Q: The target is an HNH endonuclease from Aurantimonadaceae: MARKNRDESWLADEEAERAPPEPCWLCGRPLGKTVDRFHPIPKSRGGKDTVPVHPICRETIDANFTASELVRHAESGTPLTDNETVARFVKWVSGKPADFHSATKTGR

The starting antibody Fv, numbered sequentially along each chain, is: VH: EVQLVQSGAEVKKPGSSVKVSCKASGGSFKVYGISWVRQAPGQGLEWMGGIFPYNGKTNYAQKFQGRVTITADESTSTAYMELSSLRSEDTAVYYCARGWNFYTDREFTSWGQGTLVTVSS VL: NFMLTQPHSVSESPGKTVTISCTRSSGSIDSEFLYWYQQRPGSAPTTVIYRGSIRPSGVPDRFSGSIDSSSNSASLTISGLKTEDEADYYCQSYDSSTKTVVFGGGTKLTVL

Structure prediction before any mutation:
């Protein structure tokens, strides 16, 4: 147990660095040790904001959306899970652990 | 973690308006939807409407159409809900809630602490 | 345009298991995701289940959610009940035809 003064300020910084502040932006599962940063509005279209996603979720987005499609989702306020393939992926992964990886990439 | 901090309780007279604020800290403000949900004493949760801060697009529940205005200020990471023509039936705790999915207010992961608005003569 | 119907109240003893139902009145429950919120007296709601079955960080694994397409319903199951679980529970979905959020009426859980 670290000292109270240093623990509280230092642990707050360390916990903010490693703590999962938000769930995966696509699937809603808790984030694990490996986290990708995704631009919901692509950088090529002026997007500056990033959100955390699992690597497998990032790959699923990349496989199913063009930059123009991502912009249309943002402008219309519609989630990426309106895409049926992505919705099935999210349902399929919903019970998996945060660091679940690998086998499902090949089954797409 | 995103935290939503709302403005303090208000006492209002019938016929007036109230504007409640909801400041988001942590994370990107622009890419998450913000909704407003109210709860009258002893009653359930009632969705009022929401906003997508990216483009300011709003959706309102039919019951509140014409009386509610929801806005967002990206520079302060703050959403606002204004309810006009207040009646005693509008006495409730008003919550803001934030989603985590692509610009939608369909899903709520974080909730503000609530703002009690009392409308009495 | 649809309603989500929950029992008004349920009760059960500490250590036991309770299930709270949420039935959609029209259209398929599978057409949109379903969510569960916990609200203790005097407190803001907190999210306990996303998208039918996902637990946010910090929610105990004794909370679980499921969907039964044949009965057009969702269930929140809380095992190993603790007195701290005493709260109101709301299900929620989305009506894509009206672009509106729909809450269930809420269920008061009493732990005796």
């Amino acid at each position: 147990m670290a000292r109270k003064n240093r623990d509280e300020s230092w642990l707050a910084d360390e916990e903010a660095e490693r703590a999962p502040p938000e769930p995966c932006w696509l699937c809603g599962r808790p984030l694990g040790k490996t986290v990708d940063r995704f631009h919901p509005i692509p950088k090529s279209r002026g997007g500056k904001d990033t959100v955390p996603v699992h690597p497998i979720c990032r790959e699923t987005i990349d496989a199913n959306f063009t930059a123009s499609e991502l912009v249309r989702h943002a402008e219309s306020g519609t989630p990426l899970t309106d895409n049926e393939t992505v919705a099935r992926f999210v349902k399929w992964v919903s019970g998996k652990p945060a660091d679940f990886h690998s086998a499902t990439k090949t089954g797409r | 973690e995103v935290q939503l901090v709302q403005s303090g309780a208000e006492v209002k007279k019938p016929g007036s308006s109230v504007k409640v604020s909801c400041k988001a800290s942590g994370g990107s403000f622009k890419v998450y939807g913000i909704s407003w949900v109210r709860q009258a004493p002893g009653q359930g949760l009632e969705w009022m409407g929401g906003i997508f801060p990216y483009n300011g697009k709003t959706n309102y529940a039919q019951k509140f159409q014409g009386r509610v205005t929801i806005t967002a200020d990206e520079s302060t990471s703050t959403a606002y809900m204004e309810l006009s023509s207040l009646r005693s039936e509008d006495t409730a705790v008003y919550y803001c809630a934030r989603g985590w999915n692509f610009y939608t207010d369909r899903e709520f992961t974080s909730w503000g602490q609530g703002t009690l608005v009392t409308v009495s003569s | 345009n649809f309603m989500l119907t929950q029992p008004h109240s349920v009760s059960e003893s500490p250590g036991k298991t309770v299930t709270i139902s949420c039935t959609r009145s029209s259209g398929s429950i599978d057409s949109e995701f379903l969510y569960w919120y916990q609200q203790r007296p005097g407190s803001a709601p907190t999210t306990v289940i996303y998208r039918g079955s996902i637990r946010p960080s910090g929610v105990p694994d004794r909370f679980s959610g499921s969907i039964d397409s044949s009965s057009n319903s969702a269930s929140l199951t809380i095992s190993g009940l603790k007195t701290e679980d005493e709260a109101d529970y709301y299900c929620q979905s989305y009506d894509s035809s009206t672009k509106t959020v729909v809450f269930g009426g809420g269920t008061k859980l009493t732990v005796l």

What is the site like?

A: It consists largely of target loops, with nonpolar surface at Trp25, Pro40 and Pro79 and acidic groups at Glu22, Asp49 and Asp82, plus a helix around Ala74. All structures and binding effects here are predictions, not experimental findings.

Q: What does heavy-chain p.Arg98Lys with light-chain p.Ser53Arg do?

A: Heavy-chain Arg98 forms a salt bridge with target Glu22, and light-chain Ser53 grazes target Ser94. The variant is predicted to bind more weakly than the start, which remains the running best. The new arginine hydrogen-bonds to Ser94, but the lysine loses the bridge, perhaps for lack of reach.

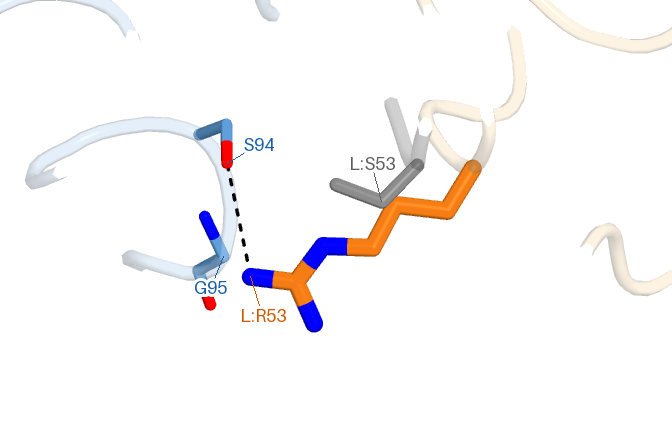
Light-chain p.Ser53Arg beside target Ser94 and Gly95, with the old side chain gray, the new one orange and target residues blue. Throughout, dashed lines are the polar contacts of just the one model drawn; the text goes by what most predictions agree on, which may be fewer bonds.

Q: And heavy-chain p.Tyr54Trp/p.Arg106Tyr?

A: Tyr54 rests against target Ile41, Ala74 and Glu75, while Arg106 touches target Pro79 and pairs with Asp82. The predicted effect is negative, so neither edit stays. Tryptophan keeps the same partners, but the new tyrosine finds no stable contact, making the lost salt bridge a plausible cause.

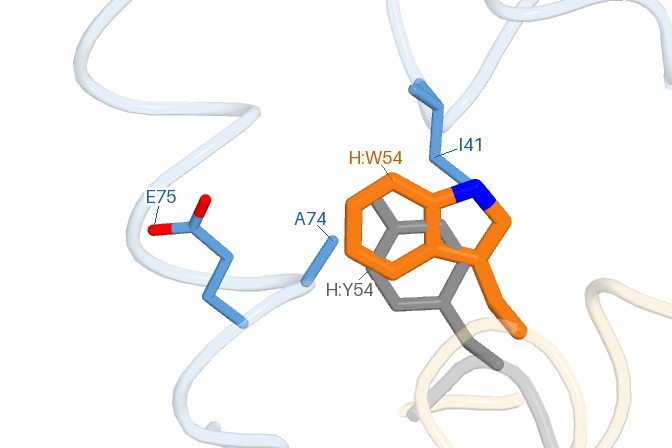
Heavy-chain p.Tyr54Trp with target Ile41, Ala74 and Glu75.

Q: What about heavy-chain p.Tyr54Leu/p.Phe102Met/p.Arg106Glu?

A: Besides those two positions, this changes Phe102 in CDR-H3, which lies against target Trp25, Pro40, His73 and Ala74. The modelled interface deteriorates relative to the start. The pose shifts, leucine and methionine keep only part of the old packing, and glutamate cannot pair with the likewise acidic target Asp82. Any of these could contribute.

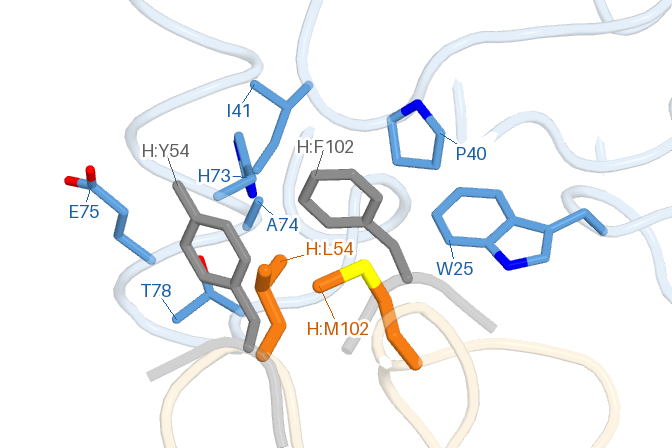
Heavy-chain p.Tyr54Leu/p.Phe102Met among target Trp25, Pro40, Ile41 and Ala74.

Q: How does heavy-chain p.Phe102Lys/p.Arg106Met with light-chain p.Arg55Lys fare?

A: The heavy-chain edits remove the ring beside target Trp25 and the bridge to Asp82; light-chain Arg55 only brushes target Pro30. This variant is far inferior to the start by the score. The antibody cannot be placed reliably, so its contacts are unknown, though a charged lysine probably suits that nonpolar patch poorly.

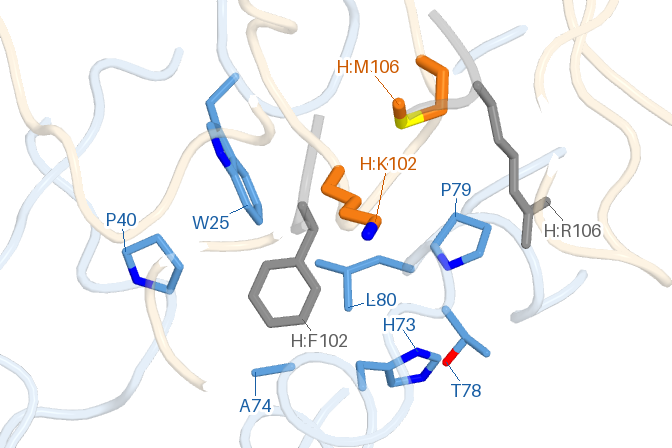
Heavy-chain p.Phe102Lys/p.Arg106Met with target Trp25, His73 and Pro79.

Q: What comes of heavy-chain p.Asn101Val/p.Phe102Asp?

A: Asn101 skims target Trp25 and Pro79, and Phe102 again gives up its ring packing. The pair is predicted to weaken binding and is dropped. Valine meets target Trp25 and Leu26, and aspartate hydrogen-bonds to the target backbone, but the Asp82 bridge disappears. Stripping water from a carboxylate may also cost more than those bonds repay.

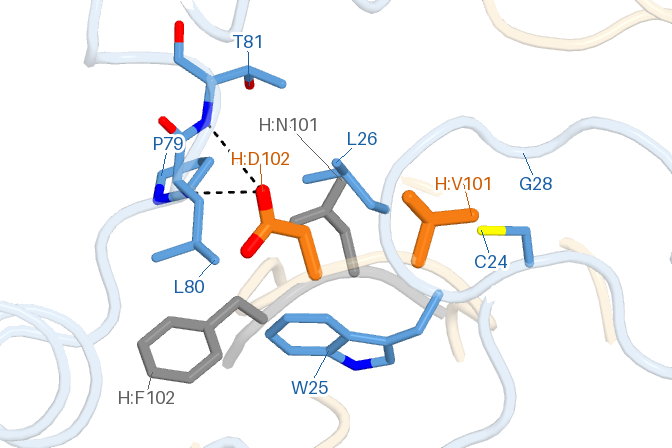
Heavy-chain p.Asn101Val/p.Phe102Asp near target Trp25, Leu26, Leu80 and Thr81.

Q: And heavy-chain p.Ser28Asp/p.Tyr54Phe/p.Phe102Tyr?

A: Ser28 in CDR-H1 hydrogen-bonds to target Asp49, and both aromatic residues touch target Ala74. Binding is predicted to be weaker than for the start. The new aspartate sits close to Asp49, suggesting repulsion, while position 54 loses target Ala74 and Glu75, and position 102 loses target His73.

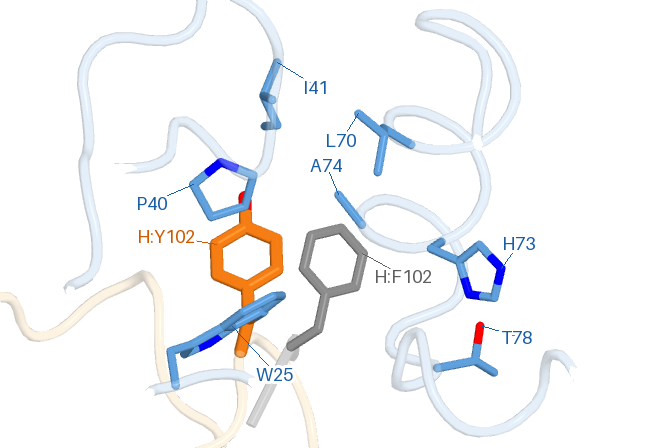
Heavy-chain p.Phe102Tyr with target Trp25, Pro40, His73 and Ala74.

Q: What happens with heavy-chain p.Phe52Ile/p.Trp100Gly/p.Asn101Val?

A: Phe52 contacts target Gly77, Trp100 touches target Pro23 and bonds through its backbone to Trp25, and Asn101 makes only glancing contact. The modelled interface improves, and this becomes the running best.

Valine now leans on target Trp25, and the backbones of heavy-chain Val31 and Phe102 both hydrogen-bond to that residue. Phe102 leaves target Pro40 and Ala74 and lies against Trp25, Leu26, Pro79, Leu80 and Thr81. Isoleucine and glycine touch little, though glycine may let the loop settle differently. No single edit can be credited.

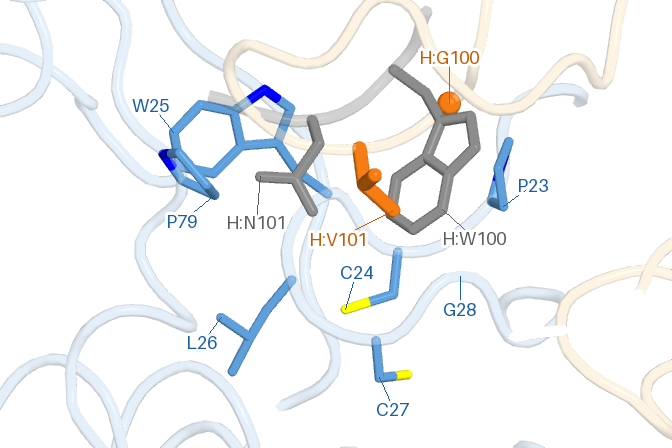
Heavy-chain p.Trp100Gly/p.Asn101Val beside target Pro23, Cys24 and Trp25.

Q: From there, what does heavy-chain p.Val31Phe/p.Gly100Tyr/p.Val101Asn do?

A: Val31 touches target Pro40 alongside its backbone bond, Gly100 skims target Pro23 to Trp25, and Val101 contacts Trp25. The variant is inferior by the score and is set aside. Both new rings pack broadly, yet heavy-chain Phe102 loses its backbone bond to target Trp25. The changes at 100 and 101 may disturb the loop's fit.

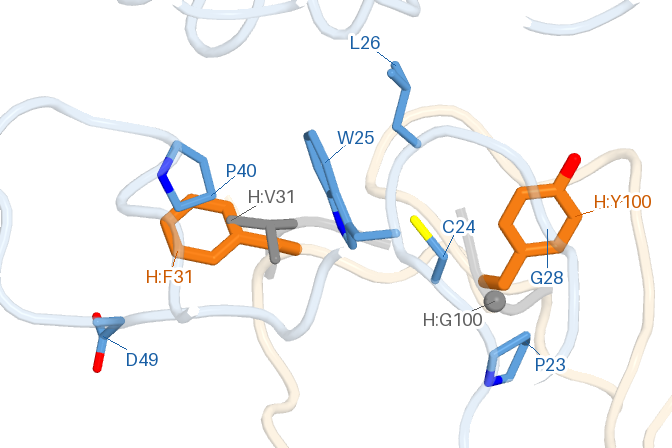
Heavy-chain p.Val31Phe/p.Gly100Tyr with target Pro23, Trp25, Pro40 and Asp49.

Q: How about heavy-chain p.Tyr54Asn with light-chain p.Phe33Trp?

A: Heavy-chain Tyr54 still covers target Ile41, Ala74 and Glu75, while light-chain Phe33 hardly reaches target Val90. The predicted effect is about neutral, so the running best stands. Asparagine hydrogen-bonds to the Ala74 backbone, possibly offsetting the lost packing, and tryptophan stays peripheral.

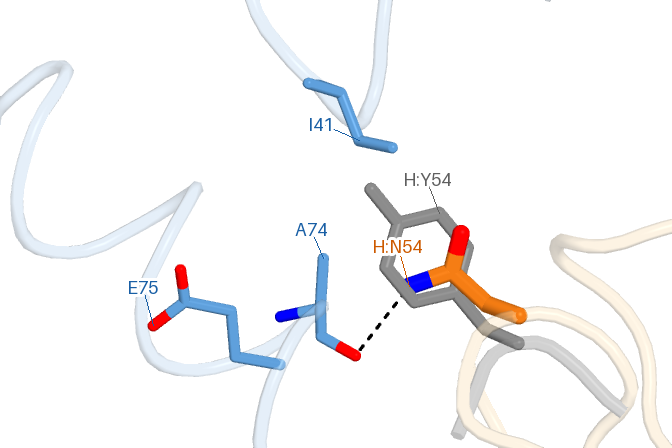
Heavy-chain p.Tyr54Asn near target Ile41, Ala74 and Glu75.

Q: And heavy-chain p.Val31Ile/p.Phe102Met?

A: Both old residues bond to target Trp25 through their backbones, with Val31 against target Pro40 and Phe102 in the patch around Leu80. These edits are predicted to weaken binding and are discarded. Isoleucine adds target Val51 but loses its Trp25 bond. Methionine retains the same partners, although a flexible chain may fill the space less well than a ring.

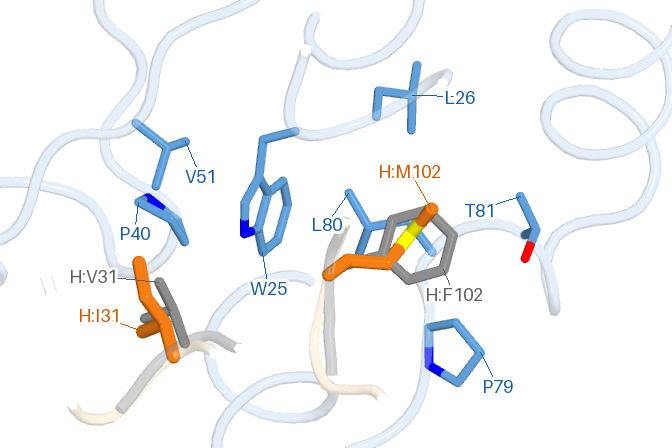
Heavy-chain p.Val31Ile/p.Phe102Met among target Trp25, Pro40, Val51 and Leu80.

Q: What is the effect of heavy-chain p.Val31Phe/p.Tyr54Ile?

A: Val31 packs only against target Pro40, and Tyr54 spans target Ile41, Ala74 and Glu75. This variant is predicted to bind more tightly and becomes the running best. Phenylalanine keeps the backbone bond and reaches target Trp25, Pro40, Ile41, Asp49 and Val51, while isoleucine retains just Ala74. The broader packing probably helps. The same ring appears in an inferior variant above, where the accompanying CDR-H3 edits may mask its value.

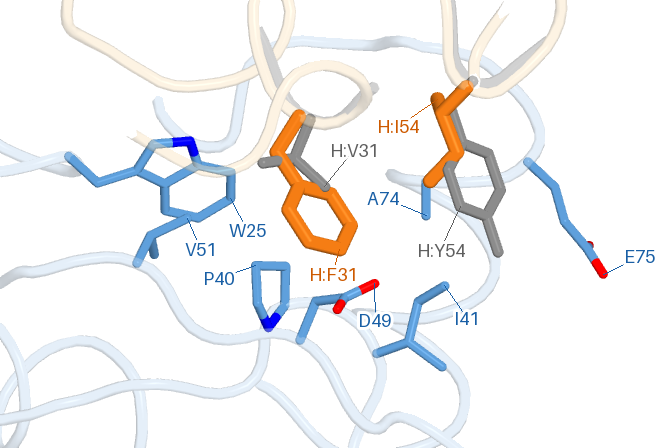
Heavy-chain p.Val31Phe/p.Tyr54Ile with target Trp25, Ile41, Val51 and Ala74.

Q: What about heavy-chain p.Pro53Ile/p.Asp105Asn?

A: Neither Pro53 in CDR-H2 nor Asp105 in CDR-H3 has a lasting target contact. The predicted effect is positive, and both edits join the running best. Their replacements also stay clear of the target, so direct contacts do not explain the gain. Heavy-chain Glu74 no longer sits near target Asp49, which might ease repulsion.

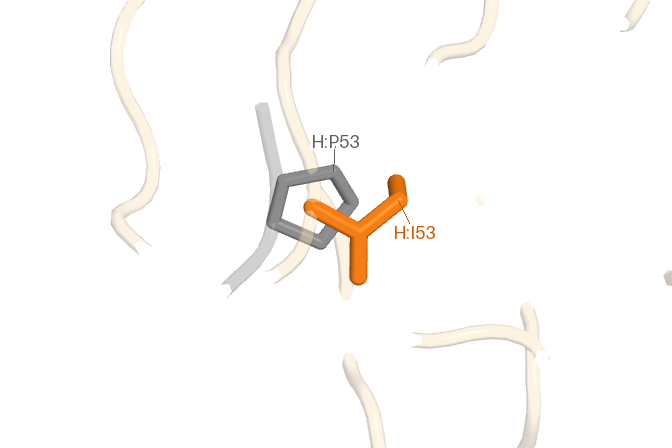
Heavy-chain p.Pro53Ile, with no target residue near enough to draw.

Q: How does heavy-chain p.Tyr103Ser/p.Ser110Phe with light-chain p.Ile54Thr turn out?

A: Heavy-chain Tyr103 nestles among target Trp25, His73, Ala74, Gly77, Thr78 and Leu80, and heavy-chain Ser110 grazes target Pro20. Light-chain Ile54 contacts target Arg29 and Ser94. The modelled interface deteriorates sharply, and the edits are rejected. Serine and threonine scarcely reach the target, and the new phenylalanine's packing along target Pro20 to Pro23 does not compensate. Losing the tyrosine is probably the main cost, though it is not isolated.

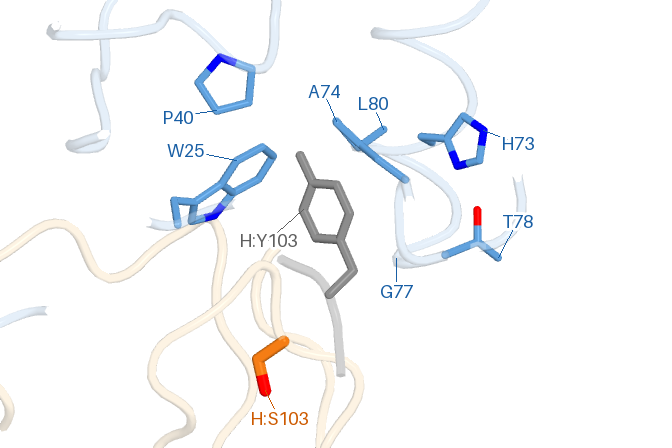
Heavy-chain p.Tyr103Ser beside target Trp25, His73, Gly77 and Leu80.

Q: And heavy-chain p.Phe102Gly/p.Tyr103Gln?

A: Together these rings cover target Trp25, Leu26 and much of His73 to Thr81. The variant is predicted to bind more weakly than the running best. Glycine keeps the backbone bond but none of the packing, and glutamine covers less surface despite bonding to the target Thr78 backbone. Hydrogen bonds apparently cannot replace the rings' bulk here.

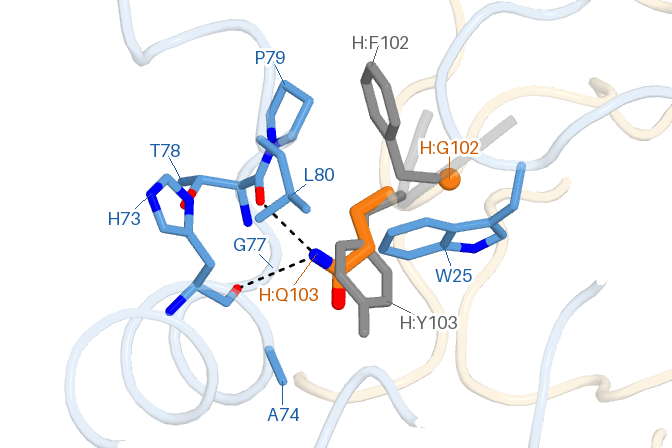
Heavy-chain p.Phe102Gly/p.Tyr103Gln with target Trp25, Thr78, Pro79 and Leu80.

Q: Which design is best overall?

A: The one carrying heavy-chain p.Val31Phe/p.Phe52Ile/p.Pro53Ile/p.Tyr54Ile/p.Trp100Gly/p.Asn101Val/p.Asp105Asn, with the light chain unchanged. It is far superior to the start by the score, and its interface is confidently predicted. Its sequence is: VH: EVQLVQSGAEVKKPGSSVKVSCKASGGSFKFYGISWVRQAPGQGLEWMGGIIIINGKTNYAQKFQGRVTITADESTSTAYMELSSLRSEDTAVYYCARGGVFYTNREFTSWGQGTLVTVSS VL: NFMLTQPHSVSESPGKTVTISCTRSSGSIDSEFLYWYQQRPGSAPTTVIYRGSIRPSGVPDRFSGSIDSSSNSASLTISGLKTEDEADYYCQSYDSSTKTVVFGGGTKLTVL

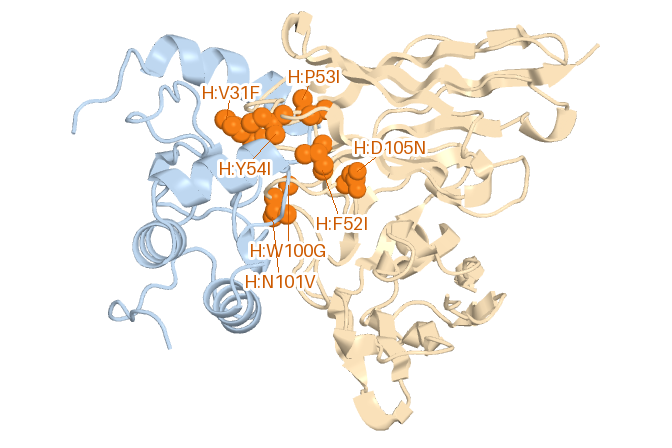
The whole final complex, with the target pale blue, the binder pale orange and side chains that differ from the start as orange spheres.

Q: What does this target want from a binder?

A: The predictions favor surrounding target Trp25 with nonpolar heavy-chain side chains: aromatic Phe31, Phe102 and Tyr103, plus Val101 next to a small Gly100. They also favor keeping the backbone hydrogen bonds from positions 31 and 102 to Trp25. Around this core, heavy-chain Arg98 and Lys30 supply positive partners for target Glu22 and Asp49, while heavy-chain position 54 can do without a ring.

They argue against charged or smaller residues at heavy-chain 102, shrinking Tyr103, placing acids near target Asp49 or Asp82, and adding bulk at the expense of those backbone bonds. Because every variant combines edits, these preferences for single positions remain inferences.